User: What surface does this 89-residue minibinder cover on its target, 5-hydroxyisourate hydrolase from Bifurcata?

Target: MDGLPDEGGGRPQVANSSEGHHTSLSVHALNVLTGLPATGLGVHLSQLRDSNQAWMELMTSATSTDGRMDRSPLASLQLESGTYKLRFATGEYWQQQGLSSFYPYVEVVFTITKAERKVHVPLLLSPYSYATYRGS

Starting binder: QSLFERAVEELAKNAASPEMFGAALAFLQFIKAFFSQPVTDEQIERAEKALANVFDHLAPEDPDDAETFERLKKYVLKVFREYAARARQ

Backbone model:
Amino acid sequence: MDGLPDEGGGRPQVANSSEGHHTSLSVHALNVLTGLPATGLGVHLSQLRDSNQAWMELMTSATSTDGRMDRSPLASLQLESGTYKLRFATGEYWQQQGLSSFYPYVEVVFTITKAERKVHVPLLLSPYSYATYRGS
Amino acid sequence: QSLFERAVEELAKNAASPEMFGAALAFLQFIKAFFSQPVTDEQIERAEKALANVFDHLAPEDPDDAETFERLKKYVLKVFREYAARARQ
């Protein structure tokens, strides 16, 4: 390894050292058939690992009564820049309401950059259509 | 020119930010999908109420954005009603 002050100061530990460069992720799922939050929707959050190009699961949860992922576990993840995926268990969600969904599940792949302090992902959900966008 | 295309053009001219444009486009796409299948008058009435409620849940807390969001809600509901009128033909 090269010179101590330069090499040790910049590269490897900055990515992993949690220097307070973390992004807040929030998710809000809404059931467009009822006009209400999508409660109890299963959600998996994963990060793409550069070393082997595999998805590494960070969190498994379900939306609360207000259709949101619980903020406390999300905040503790200390999300850094990278590629992420949210997987929503939409087929199971609709089946529990006695409906069939065209989508057995929905995945949203997105990036977090160093410029972003907050990333908000709304999901508008029906049995025949879904929509998402980068919220504010 | 389709209702959807006209609505997207109006939105593009009037959107205050890329985030508001993305939100409005998502709602317009949902409206198009909803009316791409047969729907009853009862389903239309329920869908309009549900759509309005979705806007209420998404309303930003920032008051600078709230006025713009309310105009967006009114516009999207106007487009919904235009689709509904065609569906009842």

Reply: It covers a patch of strands and adjoining loops. The binder's second helix lies over target Val32, Leu124, Ser126, Ser129, Tyr133 and Ser136, while its third helix meets target Leu30, Val32, Thr34, Gly35 and Pro37. Every structure and binding outcome here comes from computation, with no experimental measurement behind it.

User: If you tried G22W in the binder, what outcome for binding would you anticipate?

Reply: Essentially no difference in predicted binding. Binder Gly22, in the second helix, only grazes target Tyr133, and the much larger tryptophan does the same. Binder Glu19 gains contact with target Gly135 and hydrogen bonds to Ser136, without evident benefit. The starting design remains the running best.

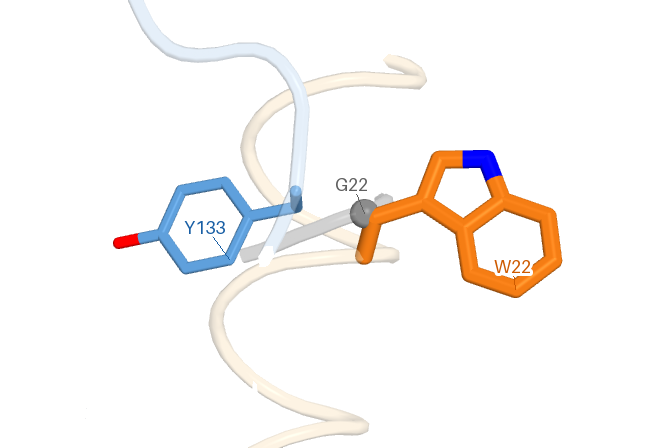
G22W beside target Tyr133, with the old side chain in gray, the new one in orange and target residues in blue. The close-ups each come from a single predicted structure, whose polar contacts are dashed; the text goes by what most predictions agree on, which may be fewer bonds.

User: Is binding to the target enhanced by the N53E candidate?

Reply: No, it is predicted to be diminished. Binder Asn53, in the third helix, rests against target Gly35, whereas the glutamate candidate has no reliably modelled placement. Contact with glycine means approaching the target's backbone, which may suit a longer, charged side chain poorly.

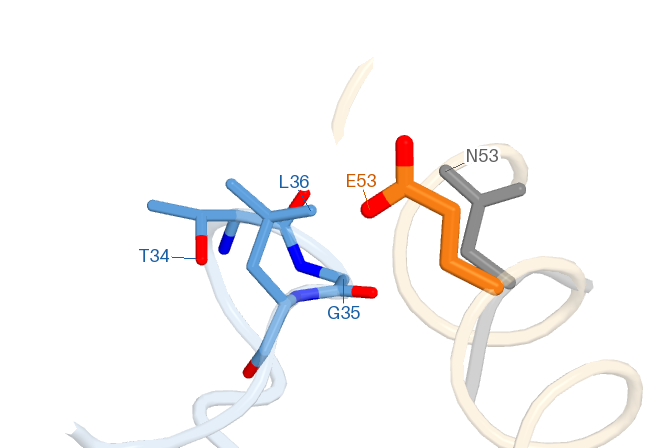
N53E laid onto the earlier design's pose, with target Thr34, Gly35 and Leu36.

User: Hypothetically, would V54F make this binder worse at binding or better?

Reply: Worse, by the predictions. Binder Val54, in the third helix, nestles among target Leu30, Val32 and Gly35. With phenylalanine, the arrangement of the complex becomes uncertain. The ring is hydrophobic like valine, but may be too bulky for this spot.

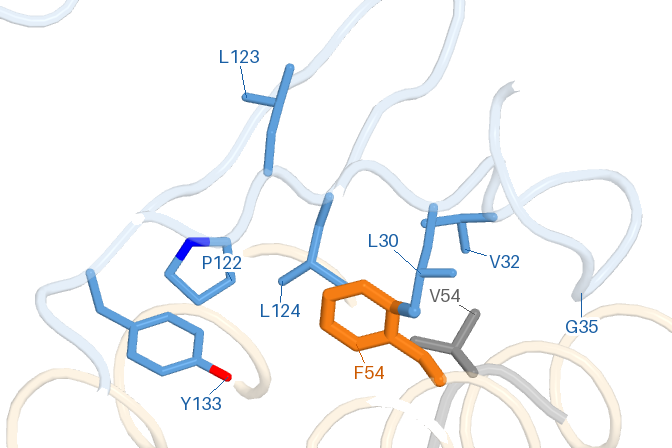
V54F with target residues including Leu30, Val32, Gly35 and Leu124.

User: How would you tag A33T: better, worse or tie?

Reply: A predicted tie. Binder Ala33, in the second helix, brushes target Ser129, while threonine leans on target Tyr128. Binder Glu19 also reaches target Gly135. These added contacts bring no clear advantage, so alanine stays.

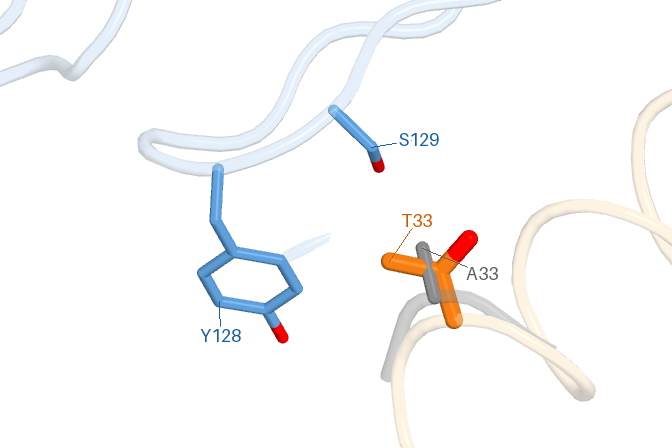
A33T beside target Tyr128 and Ser129.

User: What would you anticipate from F30M?

Reply: An improvement in predicted binding. Binder Phe30, in the second helix, contacts target Val32, Ser126 and Ser129. Methionine gives up Ser126, keeps the others, and reaches Leu124, Tyr130 and Ala131 on the target's strands. Its flexible nonpolar chain probably follows this surface more closely than a rigid ring can. This candidate becomes the running best.

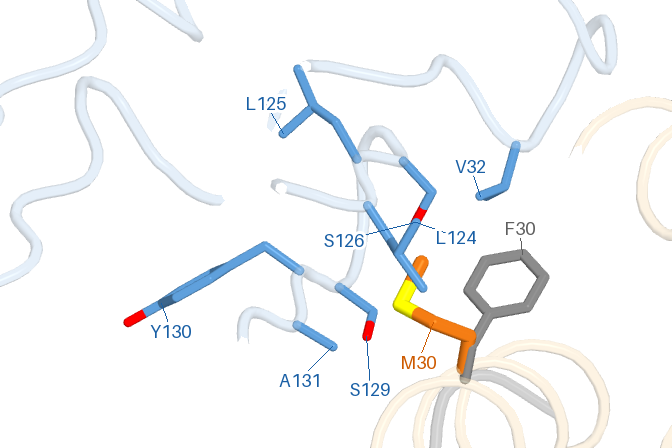
F30M with target Val32, Leu124, Leu125, Ser126, Ser129, Tyr130 and Ala131.

User: Does A50Q enhance binding?

Reply: No, modelled binding is diminished. Binder Ala50, in the third helix, sits against Thr34 in a target loop. The glutamine candidate has no dependable docked arrangement, perhaps because the helix passes too close to that loop for a long side chain to fit comfortably.

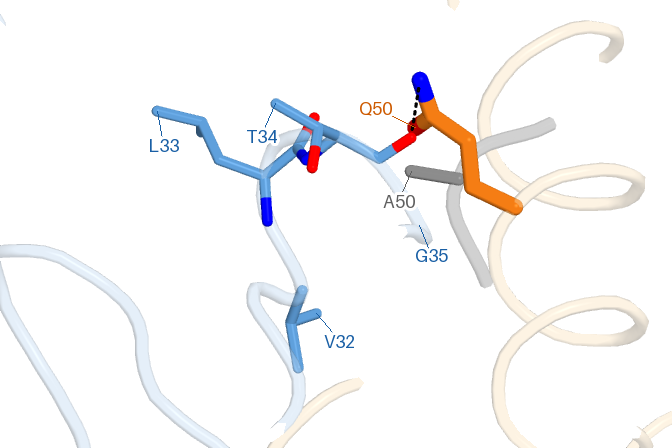
A50Q beside target Val32, Leu33, Thr34 and Gly35.

User: Would M30Y make the binder worse or better?

Reply: Worse, as computed. Tyrosine retains target Val32 but loses the contacts that binder Met30 makes with target Leu124, Ser129, Tyr130 and Ala131. Both aromatic residues trail methionine here, which suggests that flexibility and shape matter more than bulk.

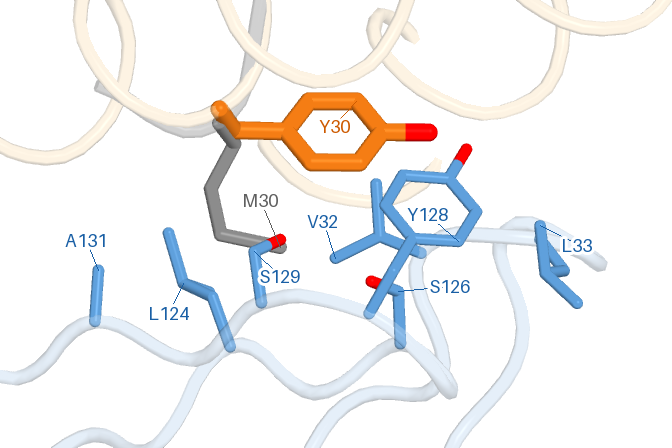
M30Y with target residues including Val32, Leu124, Ser129 and Ala131.

User: Better, worse or tie for N53T?

Reply: Worse in the predictions. Binder Asn53 lies against target Gly35, and with threonine the binder's placement is in doubt. Threonine is small and neutral, so length and charge cannot explain both this result and glutamate's. Asparagine's particular shape may suit the site, though the contacts do not show why.

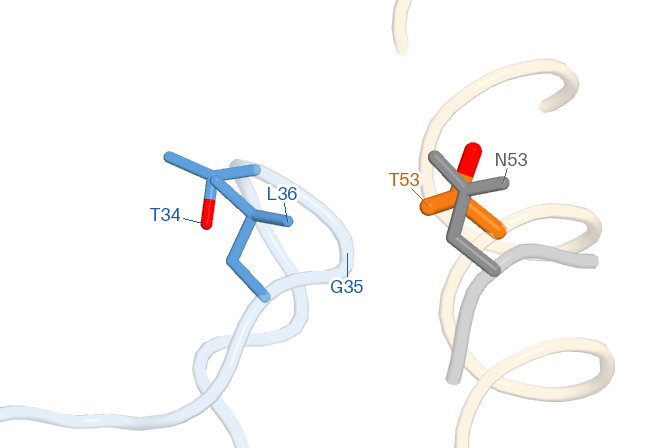
N53T beside target Thr34, Gly35 and Leu36.

User: If you tried L51F, what would you expect?

Reply: A large improvement in predicted binding. Binder Leu51, in the third helix, has no consistent contact with the target, whereas phenylalanine reaches target Val32. The ring plausibly helps bury that nonpolar side chain, which binder Met30 and Val54 also touch. The running best now carries F30M/L51F.

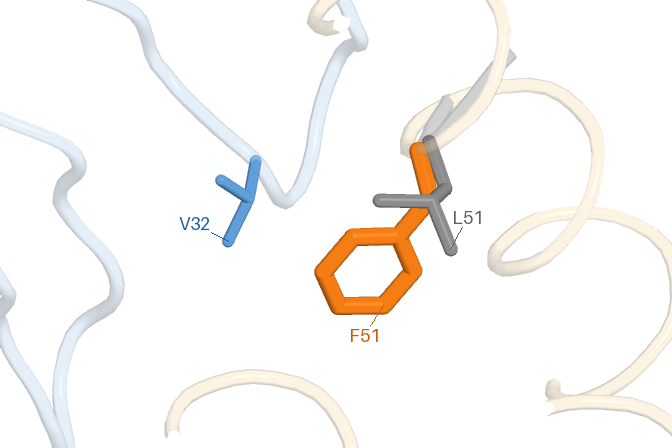
L51F beside target Val32.

User: Is binding enhanced by V54Q?

Reply: No, it is predicted to be greatly diminished. Binder Val54 fits against target Leu30, Val32 and Gly35, but glutamine yields no trustworthy model of the complex. Burying a polar amide among nonpolar side chains without hydrogen-bond partners is costly, and its extra length may add to the problem.

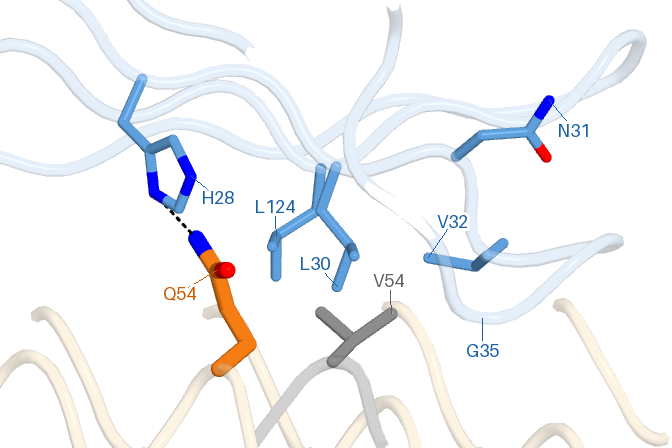
V54Q with target residues including Leu30, Val32 and Gly35.

User: Hypothetically, is V54Y worse or better?

Reply: Far worse, according to the predictions. Valine's fit against target Leu30, Val32 and Gly35 gives way to an uncertain binding arrangement. As with phenylalanine, a likely reason is that an aromatic ring needs more room than this position offers.

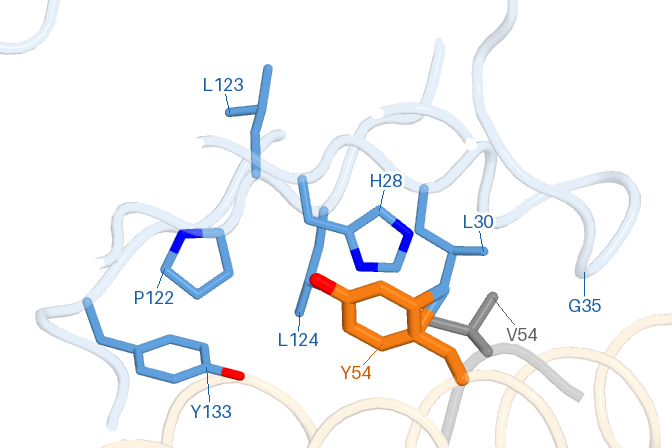
V54Y with target residues including Leu30, Gly35, Leu124 and Tyr133.

User: Which tag fits F51G: better, worse or tie?

Reply: Worse, as modelled. Glycine removes the ring and its contact with target Val32. Target Leu124 also loses contact with binder Phe27 and meets binder Leu58 instead. The result supports a role for the ring, although glycine's tendency to destabilize helices could contribute too.

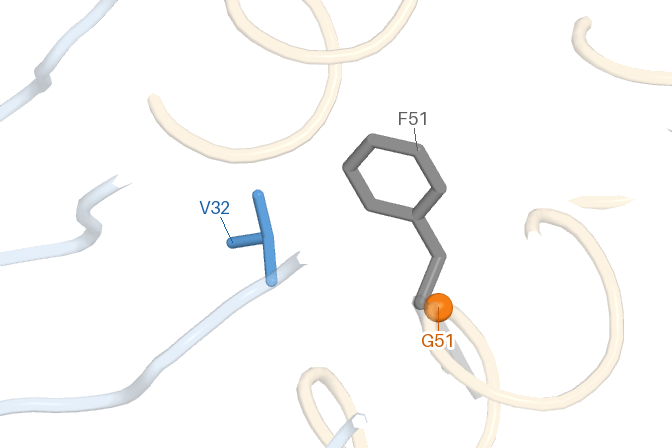
F51G beside target Val32.

User: What would you anticipate from A50Q now that the binder has Phe51?

Reply: A steep decline in predicted binding. In this running best, binder Ala50 skims target Val32, Leu33, Thr34 and Gly35. Glutamine presses against Thr34 and Gly35 and forms a hydrogen bond to the backbone of target Leu33. Those contacts alone do not explain the decline, but glutamine loses in both backgrounds, consistent with a preference for something small beside this loop.

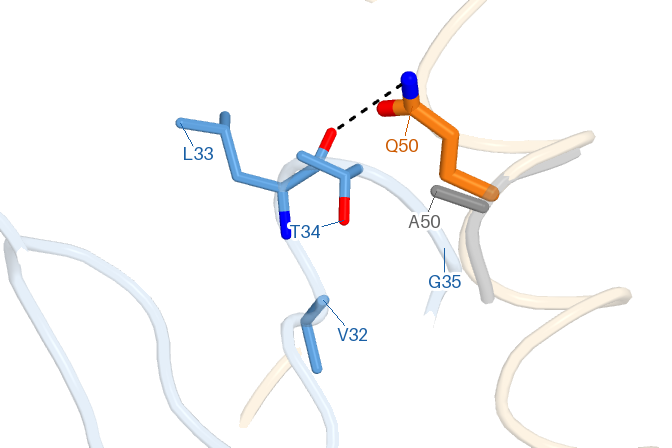
A50Q with target Val32, Leu33, Thr34 and Gly35.

User: Does the A33L candidate have enhanced binding?

Reply: No, computed binding is sharply diminished. In the running best, binder Ala33 rests on target Tyr128. Leucine merely grazes target Ser129, and binder Met30 loses its contacts with target Leu125 and Ser129. Threonine is tolerated in the starting design, so there may be a little room here, but the larger leucine seems to disturb the neighboring fit.

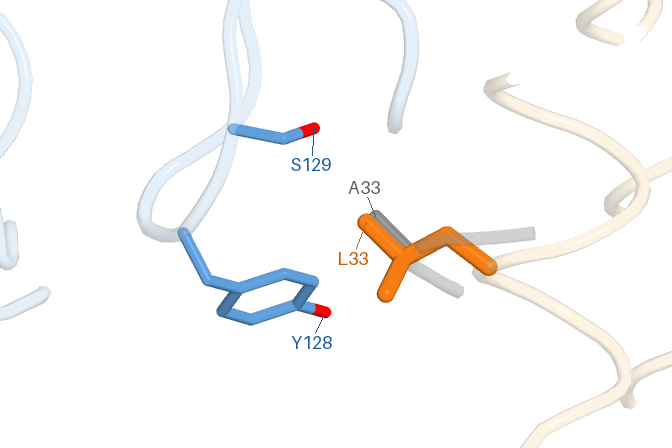
A33L beside target Tyr128 and Ser129.

User: Would V54M make binding worse or better?

Reply: Worse, the predictions say. Methionine touches target Leu30, Val32 and Gly35 just as valine does. Binder Asn53 gains a hydrogen bond to the backbone of target Gly35, while binder Met30 loses target Leu125. Even a flexible nonpolar replacement falls short, suggesting that valine's compactness helps both helices settle onto the target.

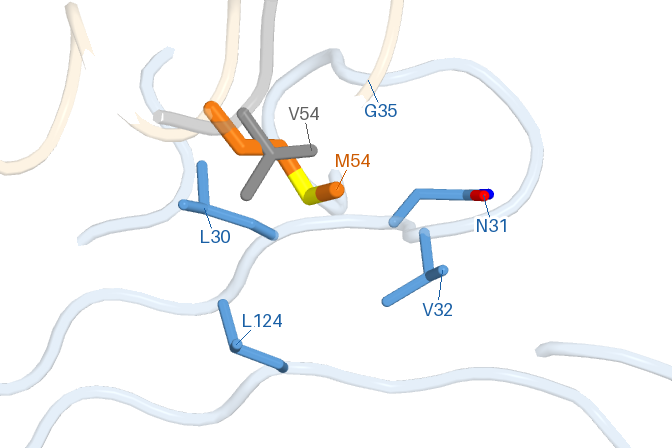
V54M with target Leu30, Asn31, Val32, Gly35 and Leu124.

User: Is A26Q better, worse or a tie?

Reply: Far worse in predicted binding. Binder Ala26, in the second helix, lies against target Tyr133, and glutamine leaves the binder without a convincing placement. A methyl group probably lets the helix approach the tyrosine closely, where a longer polar side chain would get in the way.

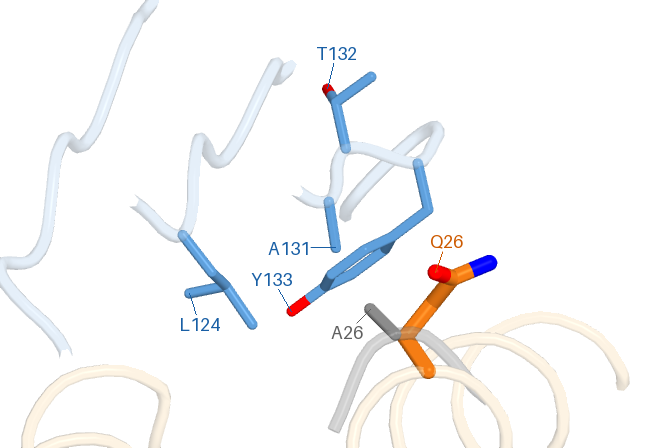
A26Q with target Leu124, Ala131, Thr132 and Tyr133.

User: What outcome would you expect from D62F?

Reply: A predicted improvement. Binder Asp62, in a loop, makes no lasting target contact, and phenylalanine only brushes target Ser136. Next door, however, binder Glu61 gains contacts with target His120 and Tyr133, including a hydrogen bond to the tyrosine. The benefit may be indirect, with an altered loop or the removal of a neighboring negative charge helping to position Glu61. The running best becomes F30M/L51F/D62F.

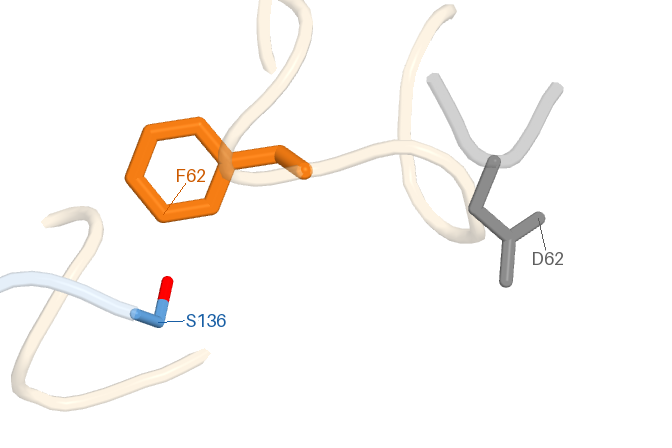
D62F near target Ser136, with the old binder laid onto the new pose.

User: Is binding enhanced by E61I?

Reply: No, it is expected to be greatly diminished. Binder Glu61, at the end of the third helix, contacts target His120 and Tyr133 and forms hydrogen bonds to Tyr133 and the backbone of target Ser136. Isoleucine keeps only a glancing contact with His120. Its side chain cannot form hydrogen bonds, which likely accounts for much of the loss.

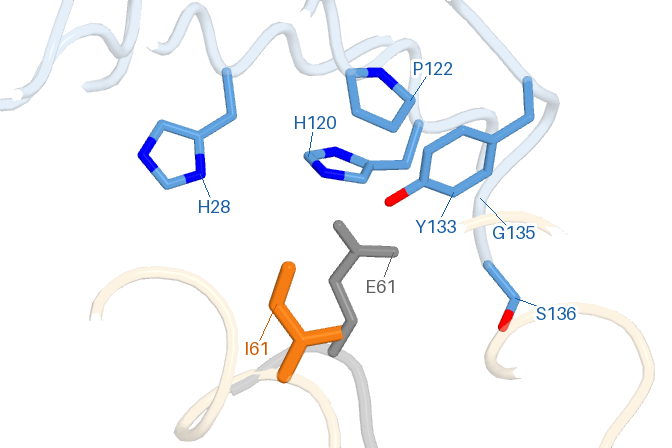
E61I with target residues including His120, Tyr133 and Ser136.

User: Hypothetically, would F27V make this binder worse or better?

Reply: Better, as predicted. Binder Phe27, in the second helix, leans on target Leu124, which valine hardly reaches. Meanwhile, binder Val54 trades target Leu30 for Leu124, and binder Glu19 gains contact with target Arg134. Removing the ring may let the helices settle into a more favorable position. The change joins the running best.

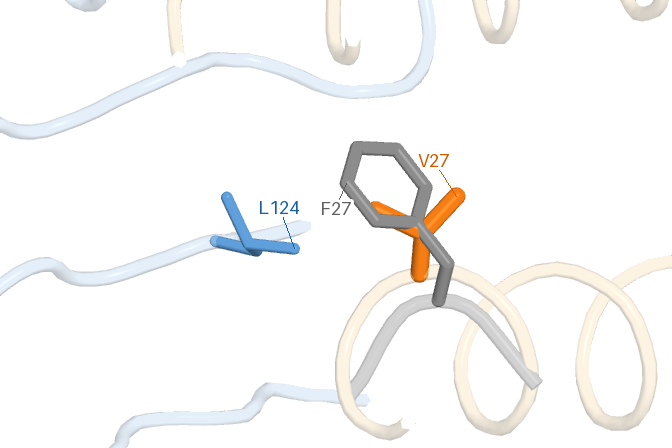
F27V beside target Leu124.

User: Which candidate is best overall?

Reply: The one carrying F27V/F30M/L51F/D62F. Its predicted binding is far better than that of the starting design, and its interface is modelled with confidence.

Its sequence is: QSLFERAVEELAKNAASPEMFGAALAVLQMIKAFFSQPVTDEQIERAEKAFANVFDHLAPEFPDDAETFERLKKYVLKVFREYAARARQ

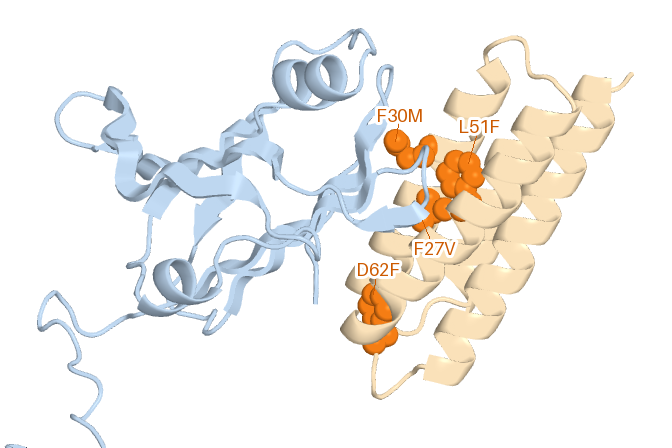
The whole final complex, with the target in pale blue, the binder in pale orange and side chains that differ from the start as orange spheres.

User: What does this target want from a binder?

Reply: The predictions favor a closely fitted nonpolar center over target Val32 and Leu124. On the binder, that means flexible Met30 spreading across the strands, aromatic Phe51 reaching target Val32, and compact Val54 touching both of those target residues. Binder His57 and Leu58 cover target Leu30, and binder Ala23 meets target Tyr133, although no candidate tests those positions.

Around that center, they favor small binder side chains: Ala26 against target Tyr133, Ala50 against target Thr34, valine over phenylalanine at position 27, and alanine at position 33, where threonine ties in the starting design.

The favored polar contacts are binder Asn53 beside target Gly35, and binder Glu61 hydrogen bonding to target Tyr133 and the Ser136 backbone, apparently helped by binder Phe62. Binder Glu19 also forms a modelled salt bridge with target Arg134, whose contribution is not tested separately.

In the binder, the predictions argue against aromatic rings at position 30, larger residues at 54, glutamine at 26 or 50, leucine at 33, glutamate or threonine at 53, and giving up either the Phe51 ring or the Glu61 carboxylate. They favor side chains that fit together across the whole surface, since an added contact or hydrogen bond does not by itself ensure better predicted binding.